The target was a MarR family winged helix-turn-helix transcriptional regulator from an unclassified Clostridium.

Target sequence: MDLSQESKATFGKFISAVYWQRNSFFLKRFNKFNIGCGQYRFLLNLYLQDGITQEELSSKLMVDKATTARAIKKLEEEGYVSRSVLEEDKRAYKIMITEKSLSIKKEFFEILDEWENEVMRNLSVEEKKSLLHLLEKIASSNIS

Starting minibinder: SERRRIIERLRSIYNRAASALDDYADSDADPFDILASAGFSGDEQLIALVLYVFFGPDGVSYFERVLEEQ

All structures were modeled, and every verdict on binding is a prediction drawn from those models, not a measurement.

The first trial, N15->A/V60->L, ranked worse than the starting design, which remained the incumbent. In binder helix 1, alanine still rested against target M62, as asparagine had. Position 60, in helix 4, made no lasting target contact with either side chain. The contacts left the decline unexplained.

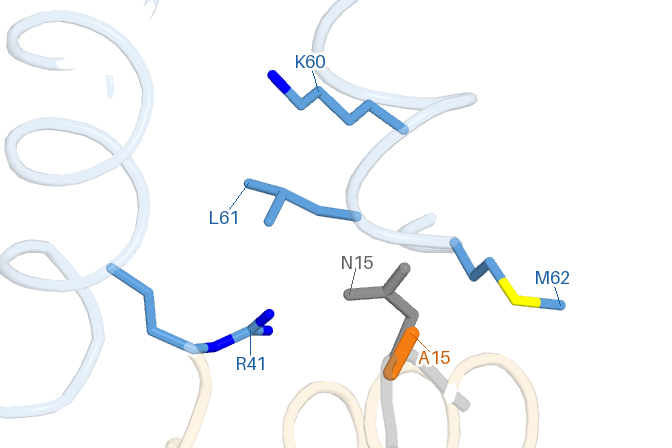
N15->A beside target R41, K60, L61 and M62, with the old side chain gray, the new one orange and target residues blue. The close-ups each come from a single predicted structure, whose polar contacts are dashed; the discussion ignores those that don't recur across predictions.

With A25->S/V66->A, the ranking was essentially unchanged, and the incumbent stayed. Serine, in the loop after binder helix 1, preserved the backbone hydrogen bond to target N23 and the packing against N23 and C37. Shortening V66 in helix 4 removed its contact with target L132, apparently at little cost.

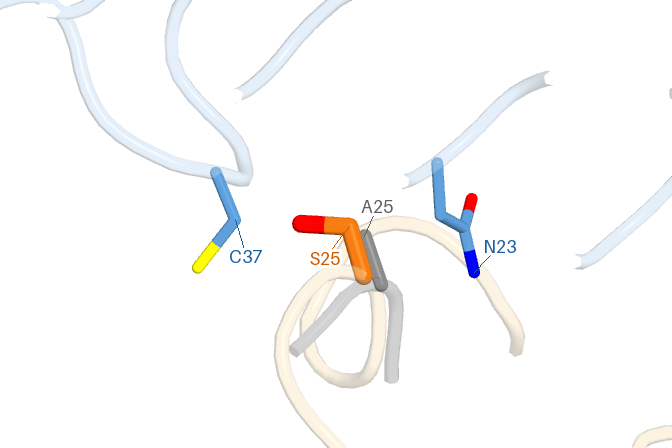
A25->S near target N23 and C37.

The calculation favored I6->T/V66->R, which became the incumbent. In helix 1, isoleucine had only grazed target A139 and S140, whereas threonine settled against target E136. Arginine 66 traded valine's contact with target L132 for a salt bridge to that same glutamate. Polar side chains plausibly suited this acidic spot, though neither mutation was tested alone.

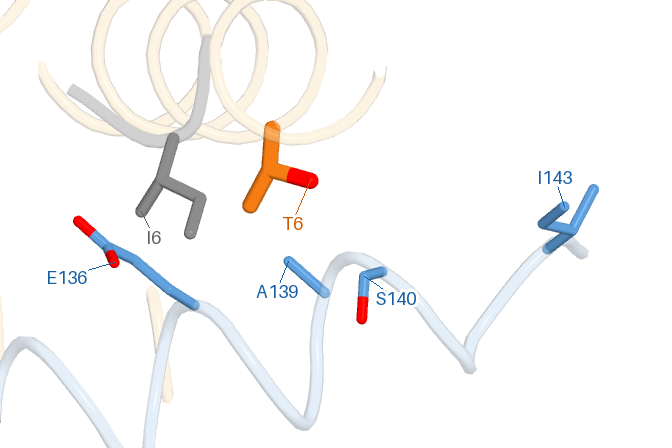
I6->T with target E136, A139, S140 and I143.

R16->M/A18->V, both in helix 1, was predicted to weaken binding greatly. Methionine lost arginine's marginal contact with target M62, while valine met target R41 as alanine had. Farther away, binder Y52 and V53 lost backbone hydrogen bonds to target R22 and W115, respectively. The branched valine may have nudged the binder out of position.

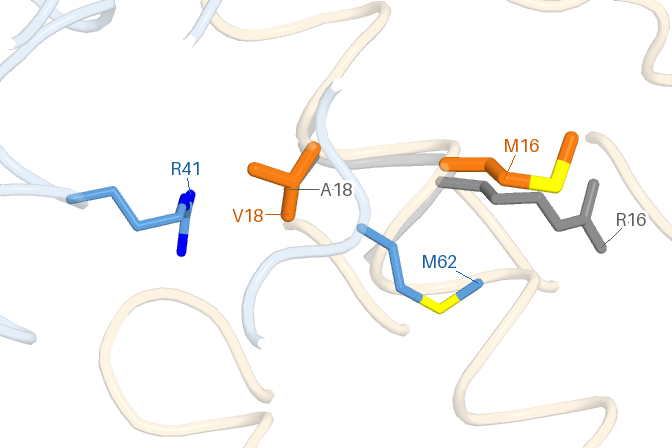
A18->V and R16->M alongside target R41 and M62.

A25->K/Y52->W ranked far below the incumbent, and no reliable complex emerged. Tyrosine 52, in helix 3, had lain against target Y19 and R22 and hydrogen-bonded to R22, while A25 had nestled against target N23 and C37. Either larger replacement might have crowded this region.

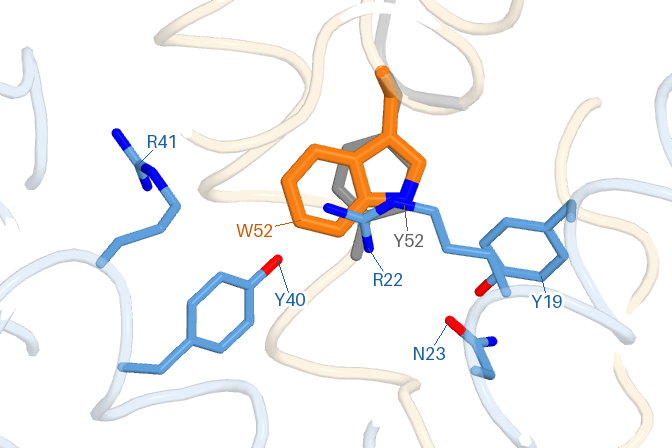
Y52->W among target Y19, R22, N23, Y40 and R41.

The calculation strongly disfavored S19->L/Y52->K, leaving the binder's placement uncertain. Serine 19, in helix 1, had only skimmed target R41, M62 and V63. Lysine removed the aromatic ring at binder position 52 and would have brought positive charge near target R22, a possible source of repulsion.

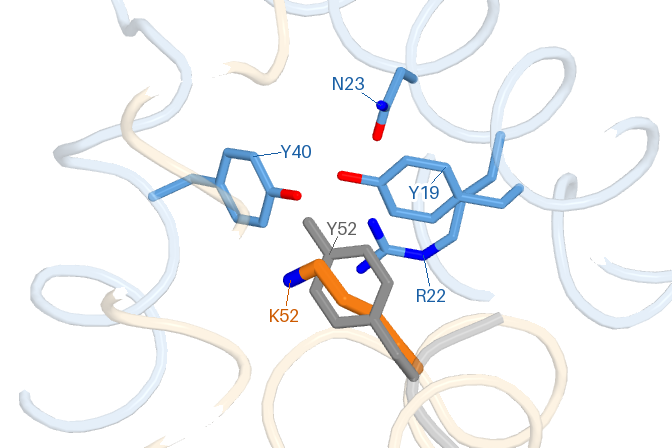
Y52->K with target Y19, R22, N23 and Y40.

D43->R/P57->D was predicted to strengthen binding greatly and became the incumbent, retaining T6 and R66. In helix 3, aspartate 43 had hardly reached the target, but the longer arginine lay against target I138 and hydrogen-bonded to N142. In helix 4, proline 57 had contacted target F26, Y40 and L112. Aspartate instead formed a salt bridge with target R41, hydrogen-bonded to N45 and touched L44. Binder L21 also gained a backbone hydrogen bond to target Y19. Better polar pairing at either site, or both, probably drove the gain.

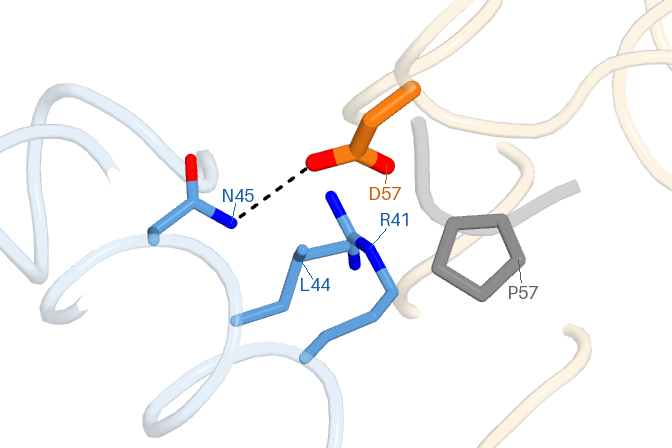
P57->D near target R41, L44 and N45, with the old binder superimposed on the new pose.

A29->D/Y62->P ranked much worse. Loop position 29 kept its backbone hydrogen bond to target W20, but proline gave up tyrosine's packing against target K129 and L132. Lacking a backbone NH, proline may also have distorted binder helix 4.

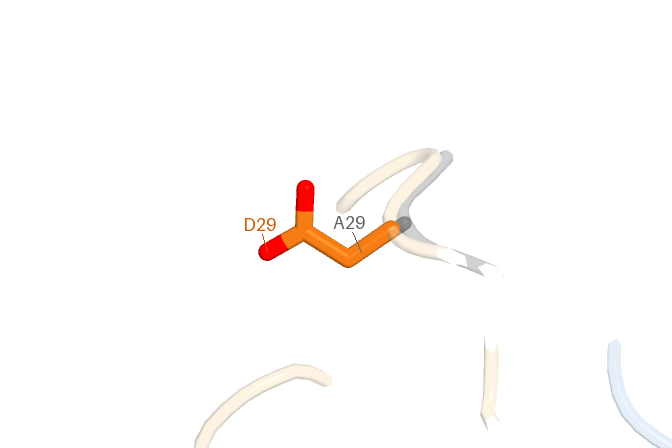
A29->D, with no target residue near enough to be drawn.

For P31->L/D57->I, the prediction was much weaker binding, with no dependable pose. Proline 31, in helix 2, had fitted against target S16, Y19 and W20, where leucine might have been too bulky. Isoleucine could not reproduce aspartate's salt bridge to target R41 or its hydrogen bond to N45.

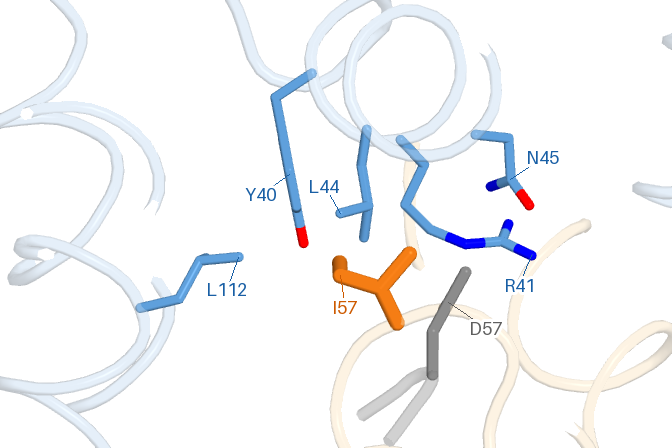
D57->I amid target Y40, R41, L44, N45 and L112, with the variant superimposed on the earlier design's pose.

A25->N/F63->H was heavily disfavored by the calculation. Asparagine still touched target N23 and C37 but lost the backbone hydrogen bond to N23. In helix 4, histidine kept phenylalanine's contact with target L132, although its polar ring was probably a poorer partner for leucine. The earlier tolerance of serine suggested that binder position 25 had room for only a small residue.

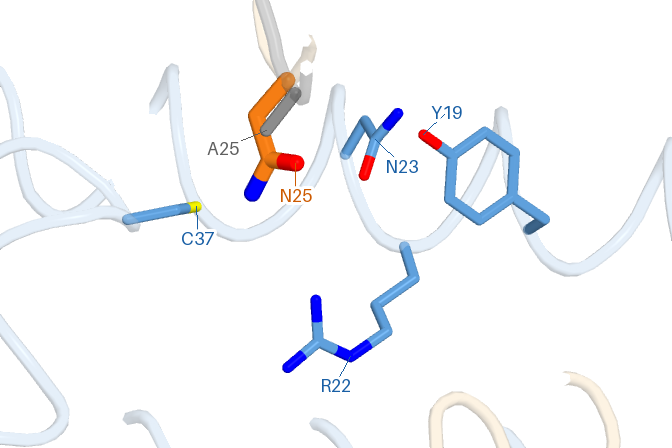
A25->N beside target Y19, R22, N23 and C37.

R3->K/N15->S, in helix 1, fell far down the ranking. Arginine had formed a salt bridge with target E136, which lysine scarcely reached despite carrying the same charge. In this incumbent, N15 hydrogen-bonded to target R41 and touched L61 and M62, and the shorter serine kept only M62. Reach seemed to matter at both binder positions.

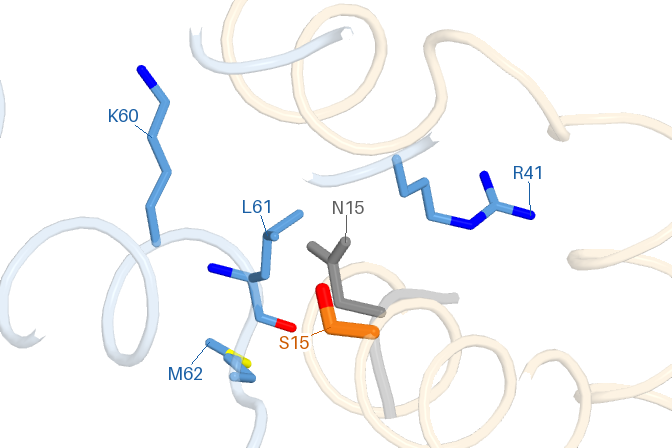
N15->S with target R41, K60, L61 and M62.

R5->V/V53->W also ranked far worse, and the model could not place the binder with confidence. Arginine 5, in helix 1, had no persistent target partner. Valine 53, in helix 3, had been enclosed by target I15, V18, Y19 and R22, with a backbone hydrogen bond to W115. Overfilling that pocket with tryptophan was the likelier cause.

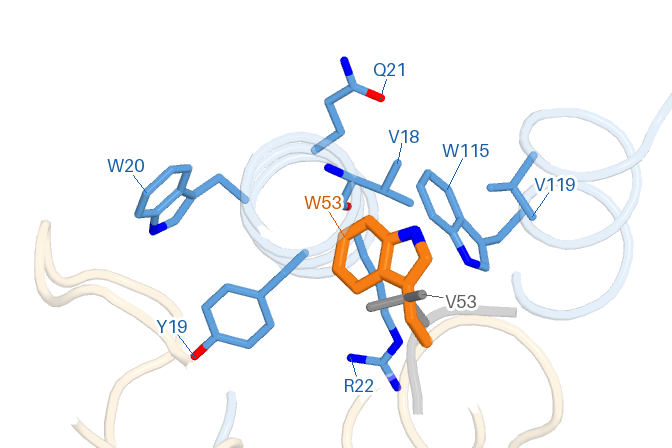
V53->W among target V18, Y19, W20, Q21, R22, W115 and V119, with the variant overlaid on the earlier design's pose.

Predicted binding weakened sharply with R3->K/L21->R, which produced no trustworthy pose. Leucine 21, in helix 1, had leaned against target Y19 and made a backbone hydrogen bond to it. A long, charged arginine may have fitted poorly there, while lysine again put the salt bridge to target E136 at risk.

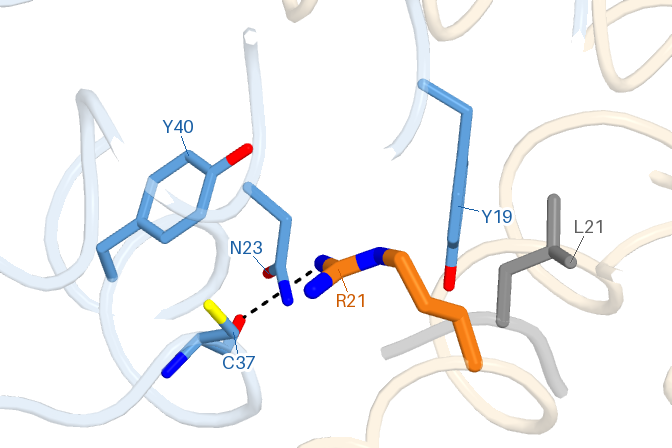
L21->R near target Y19, N23, C37 and Y40.

The calculation strongly disfavored L10->F/Y52->Q. In helix 1, phenylalanine kept leucine's contacts with target E136 and A139 and added L135, but binder R3 lost its salt bridge to E136. Glutamine retained only the backbone hydrogen bond to target R22. Losing tyrosine's packing and side-chain bonding may have outweighed any benefit from the new contact.

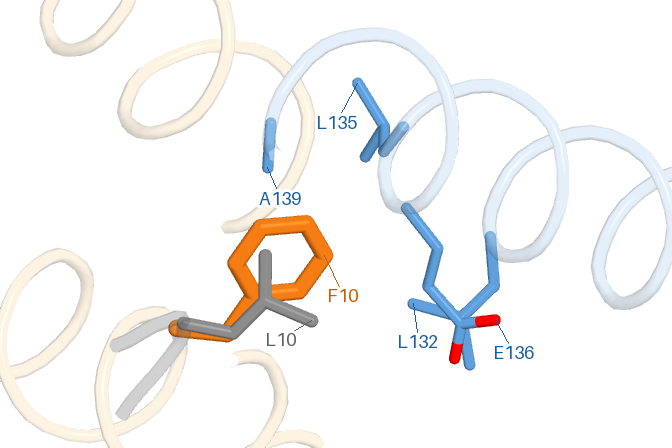
L10->F against target L132, L135, E136 and A139.

F32->L/R43->F ranked well below the incumbent, a large drop. In helix 2, leucine still met target G12 but no longer reached I15. Phenylalanine 43 merely brushed target K8, abandoning arginine's contacts with I138 and N142. Hydrophobic bulk appeared to be no substitute for a long side chain with a hydrogen-bonding tip.

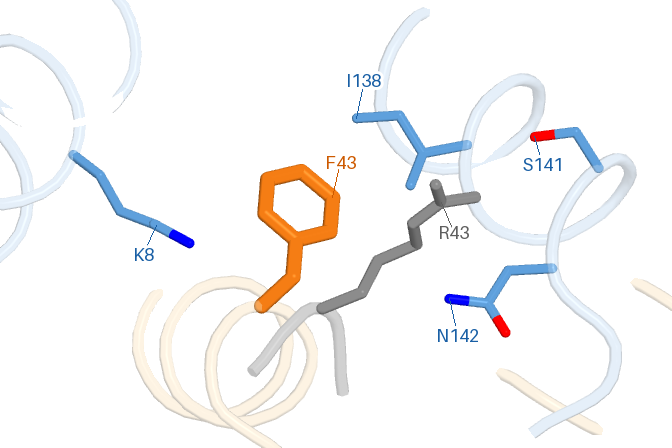
R43->F with target K8, I138, S141 and N142.

N15->S/A29->E was predicted to weaken binding substantially. Serine again lost the hydrogen bond to target R41 and the contact with L61. Glutamate hardly touched target W20, to which alanine's backbone had been hydrogen-bonded. The repeated losses supported asparagine at binder position 15, without isolating its contribution.

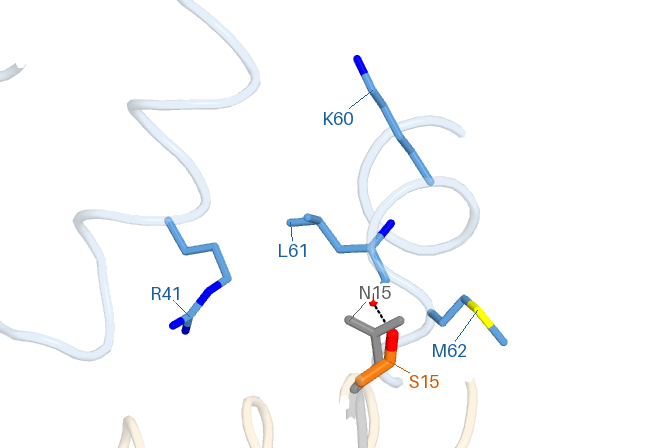
N15->S beside target R41, K60, L61 and M62.

I34->E/Y52->L came out ranked far worse. In helix 2, glutamate lost isoleucine's faint contact with target Y19. Leucine 52, like glutamine before it, kept just the backbone hydrogen bond to target R22. Tyrosine seemed to offer a combination of ring shape and hydroxyl that none of its replacements matched, although each had come with another mutation.

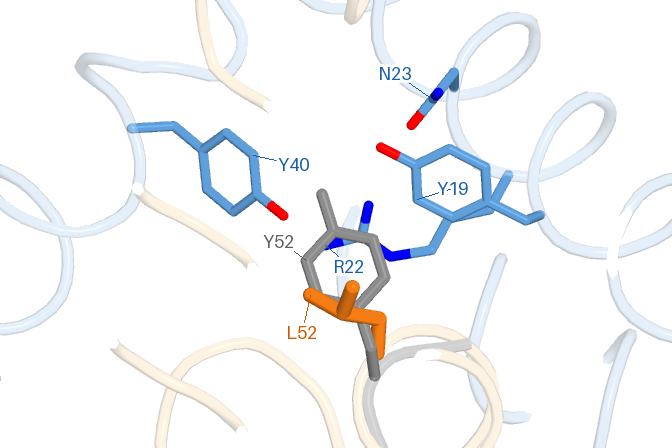
Y52->L near target Y19, R22, N23 and Y40.

The best design overall carried I6->T/D43->R/P57->D/V66->R. It ranked far better than the start, and its interface was predicted with confidence.

Final minibinder: SERRRTIERLRSIYNRAASALDDYADSDADPFDILASAGFSGREQLIALVLYVFFGDDGVSYFERRLEEQ

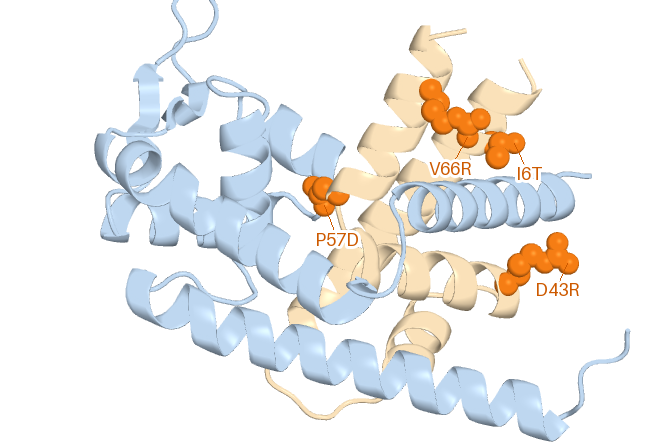
The whole final complex, with the target pale blue, the binder pale orange and side chains differing from the start shown as orange spheres.

Taken together, the predictions favored a close-fitting hydrophobic center. Binder L46, I47, L49, V50, L51, V53, F54 and F55 in helix 3 covered a target surface including F11, I15, V18, M120, L131, L135 and I138, though among these only V53 was mutated. Nearby, the preferred residues were tyrosine at binder position 52 for target Y19 and R22, leucine at 21 and proline at 31 against target Y19, and phenylalanine at 32 over target G12 and I15. Binder Y62 and F63 supplied aromatic cover for target L132.

Around that center, the calculation favored polar side chains of matching charge and reach. Target R41 paired with binder aspartates at 22 and 57 and asparagine at 15. Target E136 took binder arginines at 3 and 66, with a small polar threonine nearby at 6, and target N142 took arginine at 43.

Because mutations came in pairs, the warnings for single positions remained inferences. The predictions argued against extra bulk at binder positions 18, 25, 31 and 53, acidic residues at 29, proline at 62 and a shorter side chain at 15. They also disfavored hydrophobic replacements at 43 and 57, lysine in place of R3, and every substitute tried for Y52.